The target, a bacterial gamma-glutamylcyclotransferase AIG2-like domain-containing protein: MASLIRNRDYIFVYGTLRKDSKNQMYHILARYADFVGVGTFMGKLYNIGEYPGTVPSDNPDDVVRGEVYALRDPNRVLKVLDDYEGCGQDDPSPTEFRRQKVNISLESGRNINAWIYIYNRSTDGLKVIPSGDYTQFIELKQ

The starting design, a 66-residue minibinder: MVSEEEKKAIEEMVERKLERAKRYGEKSLSKEFLERWYERIKEYGVFDPELLESLKEFIEEILKEN

Predicted complex (target, then binder):
């Protein structure tokens, strides 16, 4: 009996991997993944500098907006993404981001477990992005 | 086939790798460092030959300019 059937791996992207983030890495993601929907993660979004980072929150008013993709070859694709996010096999610990599974609330009303890159450094002194929406934040900066 | 957007993504990927290497104390952005990294990306086995060639070409371009 297959009590655990391997589900298709999903990833939630909220920063430079987003379609409209002004960064182009989305186009590599899209080559190896299929769009599922827009959703939110319960967390705070911080401006790290040239990219954002998020940490989980227990406050339901703290939302981070992003996109969920289904990975076609997750075991291989995640290695490239881990390298991009600075938490690959050659990156020294502790890494700036770490990958973990979290619950994402899709706009469709569906909840889904997806991979996310969580900021793994102190957020002291970092500026919160109050909207939780990195692409909106980038557009307001010009 | 590799689009212009995908080529720019390769450039961003390399840029981000170089930025992190500097923060980890890599003294020289040497040919050996970039070649080891290229081989690592290739070893992951997800990039098709066209993307791998685009990555290789950009690395060679950087090394030629520096």
């Amino acid at each position: 009996m297959a009590s655990l059937i391997r589900n298709r791996d999903y990833i939630f992207v909220y920063g430079t991997l987003r379609k409209d983030s002004k960064n182009q890495m989305y186009h590599i993601l899209a080559r190896y993944a299929d769009f599922v929907g827009v959703g939110t993660f319960m967390g705070k979004l911080y401006n790290i500098g040239e990219y954002p980072g998020t940490v989980p929150s227990d406050n339901p008013d703290d939302v981070v907006r992003g996109e969920v993709y289904a990975l076609r070859d997750p075991n291989r694709v995640l290695k490239v993404l881990d390298d991009y996010e600075g938490c690959g096999q050659d990156d020294p610990s502790p890494t700036e981001f770490r990958r973990q599974k979290v619950n994402i609330s899709l706009e469709s009303g569906r909840n889904i477990n997806a991979w996310i890159y969580i900021y793994n450094r102190s957020t002291d002194g970092l500026k919160v992005i109050p909207s939780g929406d990195y692409t909106q934040f980038i557009e307001l900066k010009q | 086939m590799v689009s212009e957007e995908e080529k720019k993504a390769i450039e961003e990927m390399v840029e981000r790798k170089l930025e992190r290497a500097k923060r980890y104390g890599e003294k020289s952005l040497s040919k050996e460092f970039l070649e080891r990294w290229y081989e690592r990306i290739k070893e992951y086995g997800v990039f098709d030959p066209e993307l791998l060639e685009s990555l290789k070409e950009f690395i060679e371009e950087i090394l030629k300019e520096n």

The site on the target combined a hydrophobic patch (Met25, Ile28, Tyr32, Val80), bordered by Arg31, with an acidic stretch (Asp83, Glu85, Asp90, Asp91, Glu96). The binder's first helix ran across both, its second helix lay against target Asp83 and Asp90, and the following loop covered the patch. All structures and binding effects described here came from computation, not experiment. Edits always refer to the binder, and each design was built on and compared with the best so far, called the working design.

Ile10Glu/Arg40Leu was predicted to be severely damaging. Ile10 had grazed target Ile28, while Arg40 had lain against target Gln89 and formed a salt bridge with Asp90. The variant could not be placed reliably, so its contacts were unknown. A charge beside the hydrophobic patch and a lost ion pair were both plausible causes.

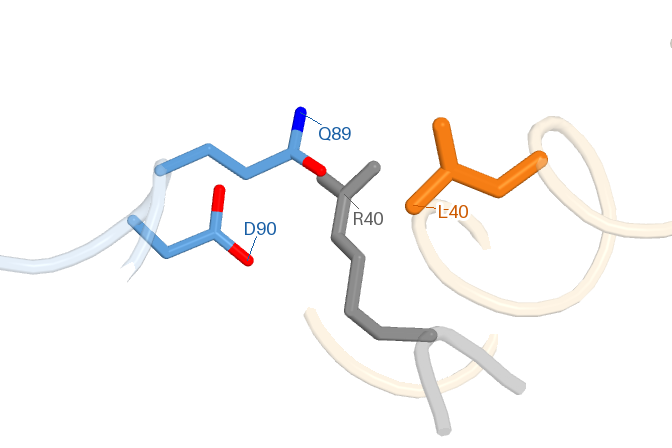
Arg40Leu, overlaid on the earlier pose near target Gln89 and Asp90, with the old side chain gray, the new one orange and target residues blue. The close-ups each come from a single predicted structure, whose polar contacts are dashed; some don't hold up in repeat predictions, and the text doesn't count them.

Glu5Pro/Tyr44Leu was predicted to be deleterious. Position 5 still touched target His27, and position 44 still met target Lys79 and Val80, so the contacts offered no explanation. Proline may have strained the helix, or leucine may have replaced the aromatic ring poorly.

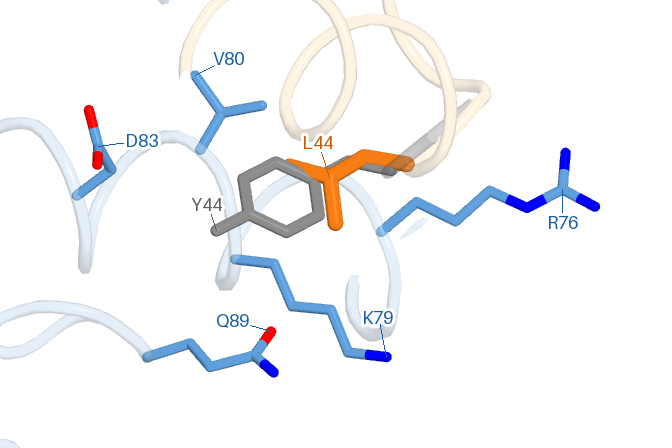
Tyr44Leu with target Lys79, Val80 and Asp83.

For Glu12Ala/Tyr44Leu, the predicted effect was strongly damaging. Glu12 had rested on target Asn23 and hydrogen-bonded to the backbone of Gln24 and Met25, whereas alanine only brushed them. Leu44 behaved as before, so the larger penalty pointed tentatively to position 12.

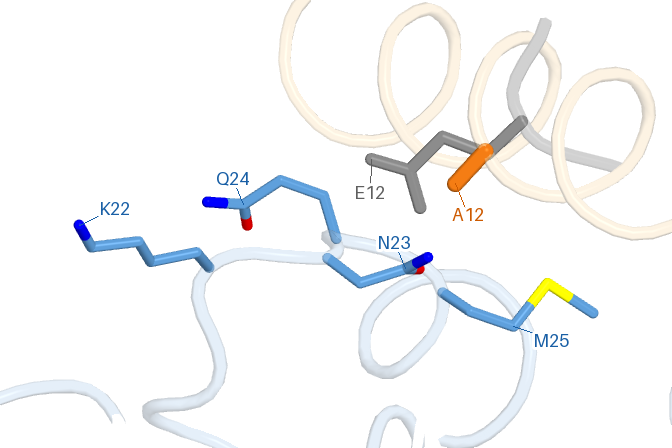
Glu12Ala with target Asn23, Gln24 and Met25.

Lys8Arg/Glu12Ala/Phe47Tyr was predicted to be highly deleterious. Ala12 again lacked the hydrogen bonds, and Arg8 loosened the contact with target Gln24. Phe47 had reached target Ile28, Tyr32 and Val80, but tyrosine kept only Ile28, perhaps because its hydroxyl suited the patch poorly.

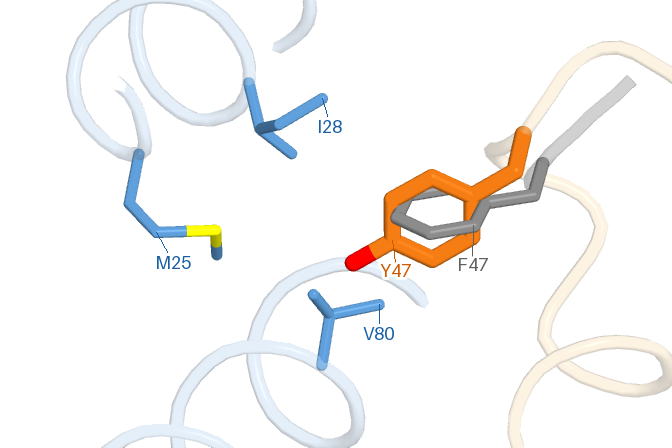
Phe47Tyr with target Met25, Ile28 and Val80, the old binder overlaid on the new pose.

Ala9Leu/Lys17Arg was predicted to be tolerated, with no clear gain. In the first helix, Leu9 kept target Ile28 and traded Gln24 for Met25. Arg17 retained the salt bridge to target Asp83 and added Asp91, but binder Arg23 lost its bridge to target Glu96. The starting sequence remained the working design.

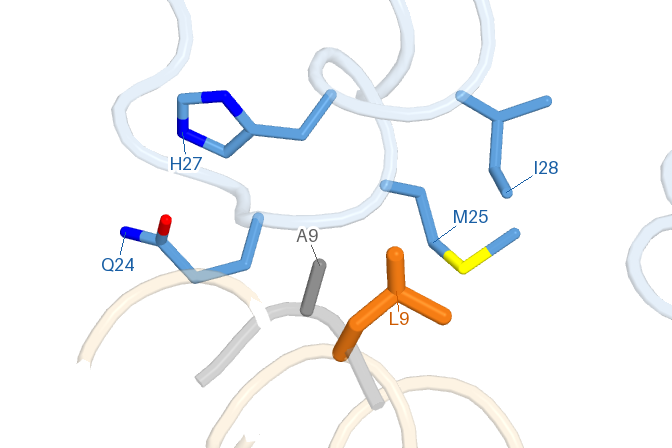
Ala9Leu with target Gln24, Met25 and Ile28.

Met13Trp/Lys17His came with a strongly damaging prediction. Met13 had touched target Met25, and tryptophan extended to Val80, Asp83 and Tyr84. Histidine, usually uncharged, reduced the salt bridge with target Asp83 to a hydrogen bond. Either crowding or the missing charge could have outweighed the wider contact.

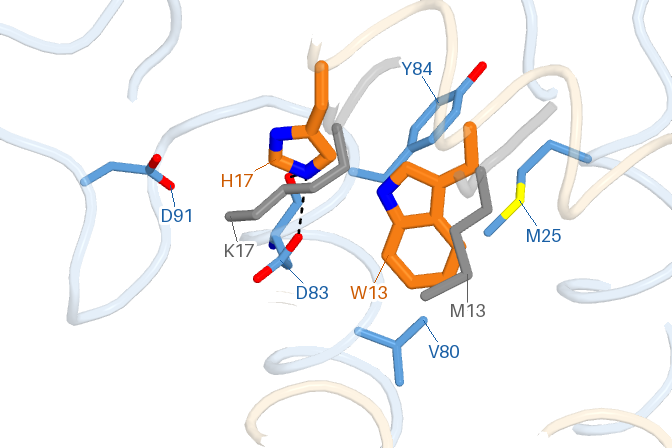
Met13Trp/Lys17His with target Met25, Val80, Asp83 and Tyr84.

Arg20Glu/Arg40His was predicted to be severely deleterious, and no dependable pose emerged. Arg20 had bonded to the backbone of target Glu85 and paired with Glu96, while Arg40 had paired with target Asp90. Removing both positive charges and adding a negative one probably set the binder against the acidic stretch.

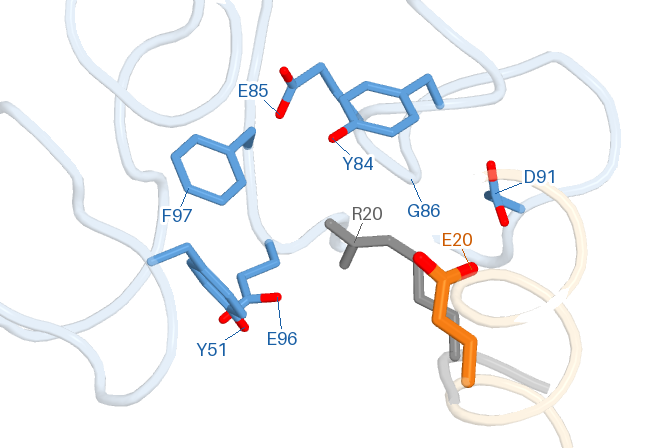
Arg20Glu with target Glu85, Gly86 and Glu96.

The predicted effect of Lys8Phe/Glu12Asp/Leu51Ile was neutral. Phe8 still leaned on target Gln24, and Asp12 kept the contact with target Asn23 and the bond to the Gln24 backbone, suggesting that a shorter carboxylate sufficed. In the third helix, Ile51 gave up leucine's contacts with target Ile28 and Tyr32 without evident cost. The edits were not kept.

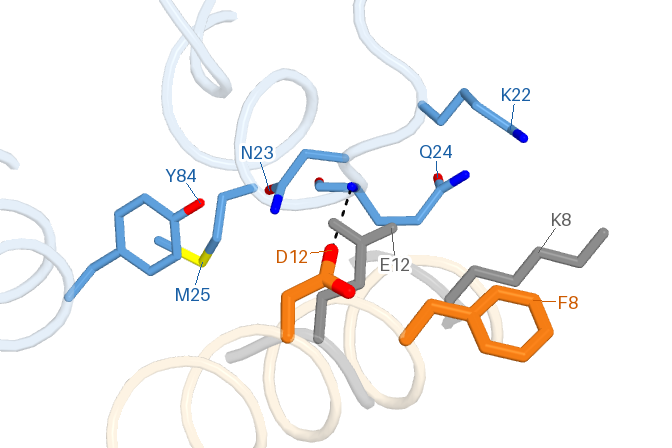
Glu12Asp/Lys8Phe with target Asn23, Gln24 and Met25.

Glu6Val/Arg40Lys was predicted to be tolerated and left the working design unchanged. Valine lost the salt bridge to target Arg31 and only skimmed His27, so that bridge seemed dispensable. Lys40 let go of target Gln89 but still paired with Asp90, consistent with charge mattering more than shape there.

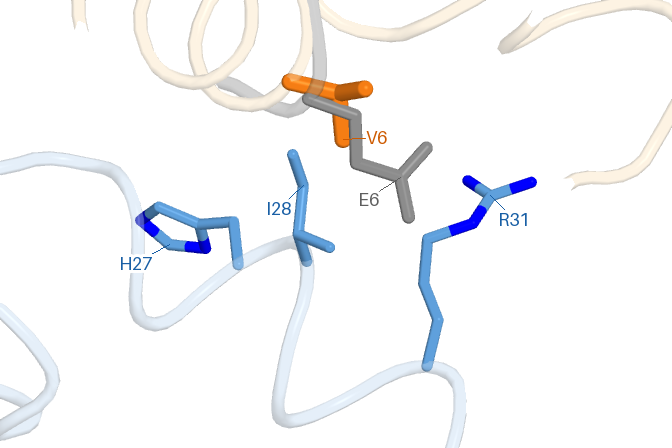
Glu6Val with target His27 and Arg31.

Ala9Gly/Val46Ile was predicted to be neutral and was set aside. Glycine largely withdrew from target Gln24 and Ile28, while binder Ile10 settled onto that isoleucine. In the loop, Ile46 kept target Tyr32, Arg76 and Val77, exchanged Val80 for Asp73, and bonded to Tyr32 through its own backbone.

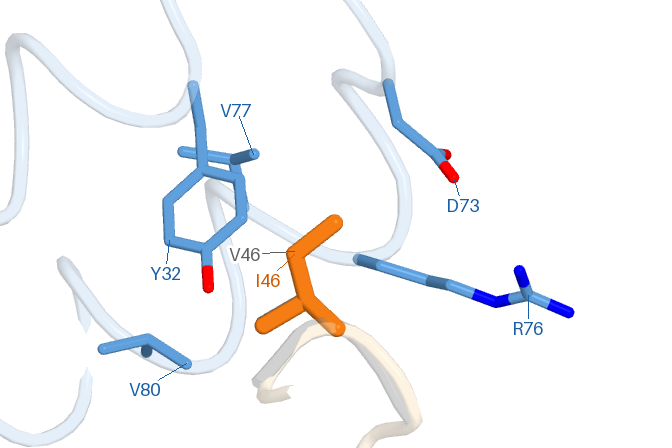
Val46Ile with target Tyr32, Asp73, Arg76, Val77 and Val80.

Ala9Gly/Tyr24Arg was predicted to be advantageous and became the working design. Arg24, on the first helix, preserved tyrosine's contacts with target Asp91 and Pro92 and added a salt bridge to Asp91. Binder Ile10 again met target Ile28, although binder Glu12 lost its bonds to the target backbone. Since Ala9Gly had appeared in a neutral design, the added charge was the likelier cause, though it was never tested alone.

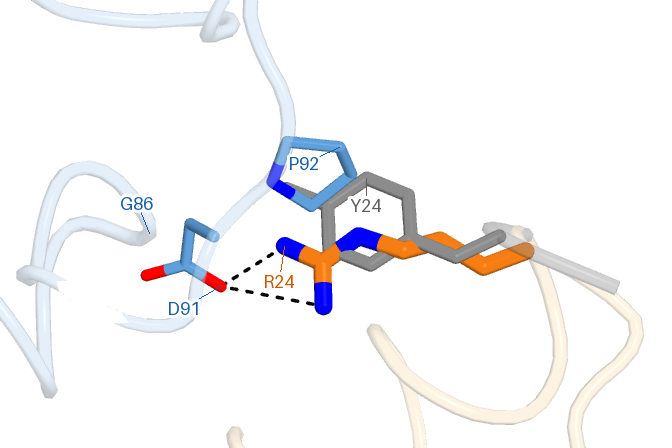
Tyr24Arg with target Asp91 and Pro92.

Ile10Pro/Arg16His/Arg20Val was predicted to be very damaging. The binder shifted, and Pro10 left target Ile28. His16 stayed with target Tyr84 but lost arginine's contact with Tyr51, and Val20 forfeited the backbone bonds and the bridge to target Glu96. Helix distortion and lost charge could both have contributed.

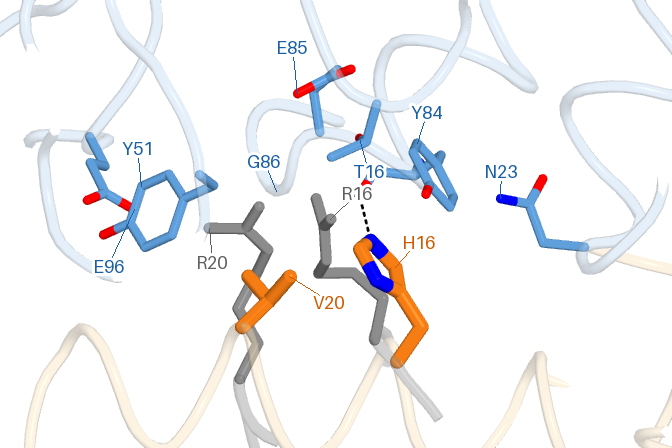
Arg20Val/Arg16His with target Tyr51, Tyr84, Glu85 and Glu96.

With Ile10Phe/Arg24His, the prediction was strongly deleterious. Phe10 still touched target Ile28, but binder Leu51 lost its hold on the patch, possibly displaced by the ring. His24 left target Asp91 and Pro92 for a hydrogen bond to Arg121, removing another positive charge from the acidic stretch.

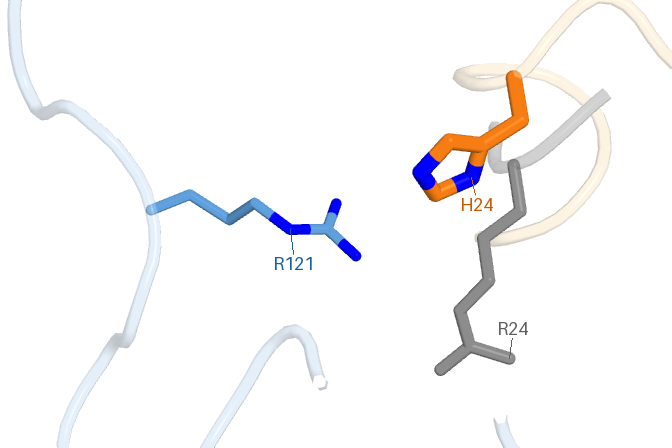
Arg24His with target Arg121, the old binder overlaid on the new pose.

Arg20Ala/Leu51Ile was predicted to be severely damaging. Alanine could replace neither the bonds to the target backbone at Tyr84 and Glu85 nor the bridge to Glu96. The binder moved, taking Ile51 from the patch to target Gln24. Leu51Ile had been tolerated in an earlier combination, which made losing Arg20 the probable cause.

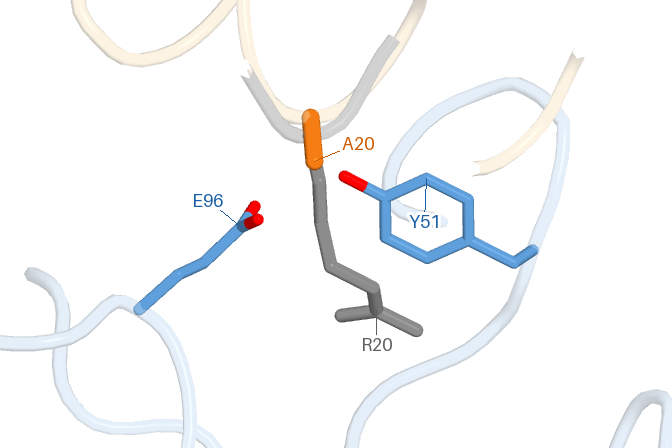
Arg20Ala with target Tyr51 and Glu96, the old binder overlaid on the new pose.

A highly deleterious effect was predicted for Glu12Gly/Lys17Pro. Gly12 held target Asn23 only through its own backbone, Pro17 lost the bridge to target Asp83, and the pose changed. Both residues favor helices poorly, so the first helix itself may have suffered.

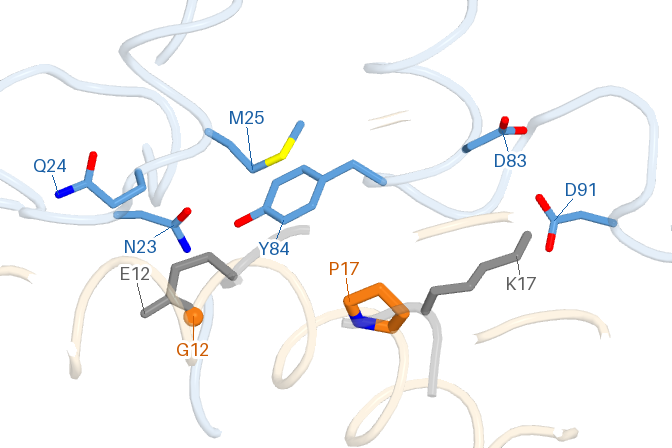
Glu12Gly/Lys17Pro with target Asn23, Gln24, Asp83 and Tyr84.

Glu5Asp/Glu6Asp/Arg40Met was predicted to be strongly damaging. Asp5 still touched target His27, and Asp6 lost that contact but kept the bridge to target Arg31. Met40 scarcely reached target Gln89 and could not pair with Asp90. That loss fitted the other position 40 variants, although aspartates may also have weakened the helix.

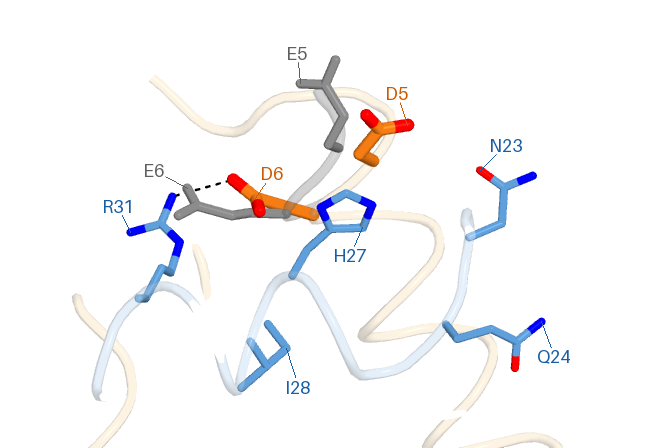
Glu6Asp/Glu5Asp with target His27 and Arg31.

Glu5Gln/Ile10Met/Val46Ile was predicted to be beneficial and became the working design. Gln5 and Met10 kept their respective contacts with target His27 and Ile28. Ile46 added target Val77 and a bond from its backbone to Tyr32, and binder Met13 reached target Val80. A snugger fit on the patch may have helped, but no edit could be credited alone. Binder Arg24 lost its bridge to target Asp91, so that pair was apparently not essential.

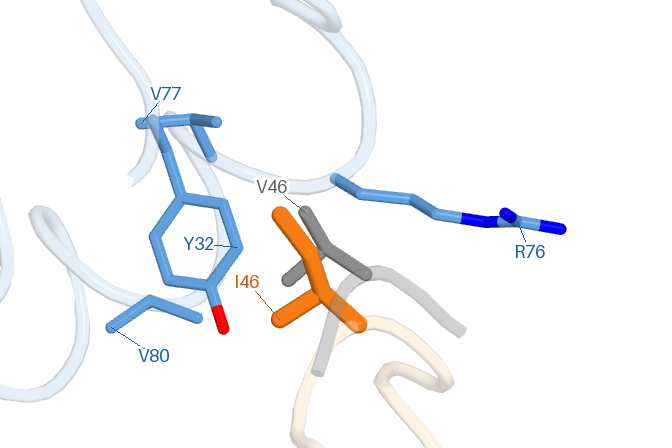
Val46Ile with target Tyr32, Arg76 and Val77.

Lys17Gln/Leu51Phe/Asn66Leu was predicted to be very deleterious. Lys17 had bridged target Asp83 and Asp91, whereas glutamine bonded only to the Asp83 backbone. Phe51 gained target Ile28 as binder Met10 lost it, and position 66 stayed off the interface. Lost charge or crowding on the patch could have been responsible.

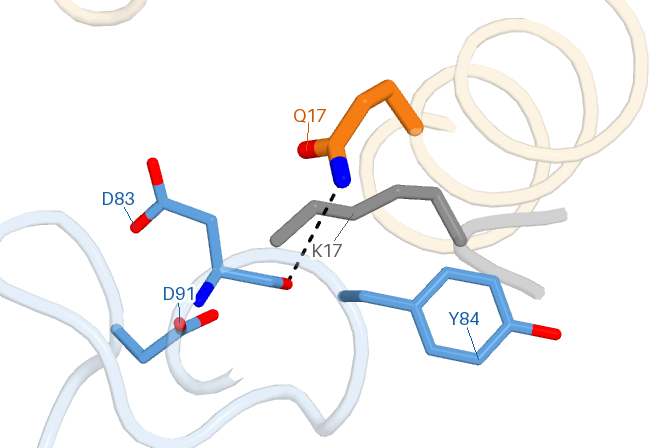
Lys17Gln with target Asp83, Tyr84 and Asp91.

Glu6Lys/Arg16Pro/Asp48Ala was predicted to be severely damaging. Positions 6 and 48 both lost their salt bridges to target Arg31, which lysine would be expected to repel. Pro16 kept target Tyr51 but lost the bonds to Thr16 and Tyr84 and the bridge to Glu85. The binder shifted, perhaps also because proline bent the helix.

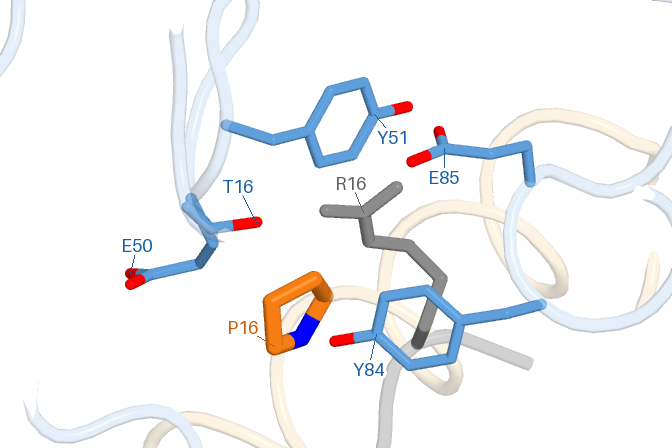
Arg16Pro with target Thr16, Tyr51, Tyr84 and Glu85.

The best design overall carried Glu5Gln/Ala9Gly/Ile10Met/Tyr24Arg/Val46Ile. Its interface was modelled with confidence, and it was predicted to bind better than the start.

Its sequence: MVSEQEKKGMEEMVERKLERAKRRGEKSLSKEFLERWYERIKEYGIFDPELLESLKEFIEEILKEN

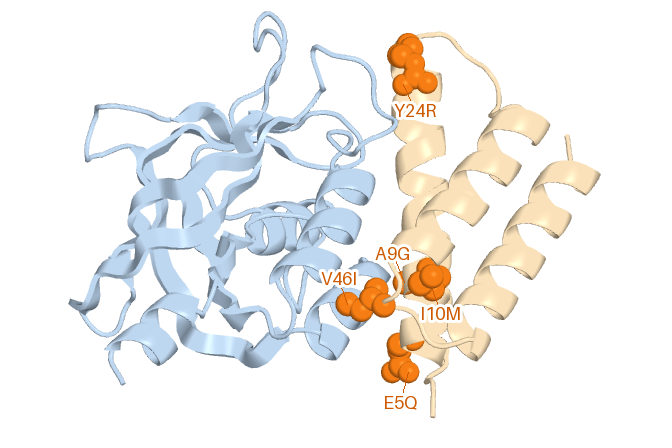
The final complex, with the target pale blue, the binder pale orange and the side chains that differ from the start as orange spheres.

Although edits were never tested singly, the predictions favored a binder that met the target's acidic stretch with long, positive side chains. Binder Arg20 facing target Glu96 had the best support, along with arginine or lysine at position 17 for target Asp83 and at position 40 for target Asp90. Binder Arg16 held target Tyr84 and Glu85, with Arg23 and Trp37 supplying further polar contacts. Arginine was also favored at position 24, though its salt bridge did not persist.

On and around the hydrophobic patch, the predictions favored methionine at binder positions 10 and 13, tyrosine at 44, isoleucine or valine at 46 and phenylalanine at 47. They also favored a carboxylate at position 12 beside target Asn23, and the best design kept binder Glu6 and Asp48 against target Arg31. Positions 8 and 9 appeared more permissive. The changes to avoid, by these predictions, were neutralizing or reversing the charges facing the acidic stretch, trimming position 12 to alanine or glycine, placing proline in the first helix, and introducing aromatic rings at positions 10, 13 or 51.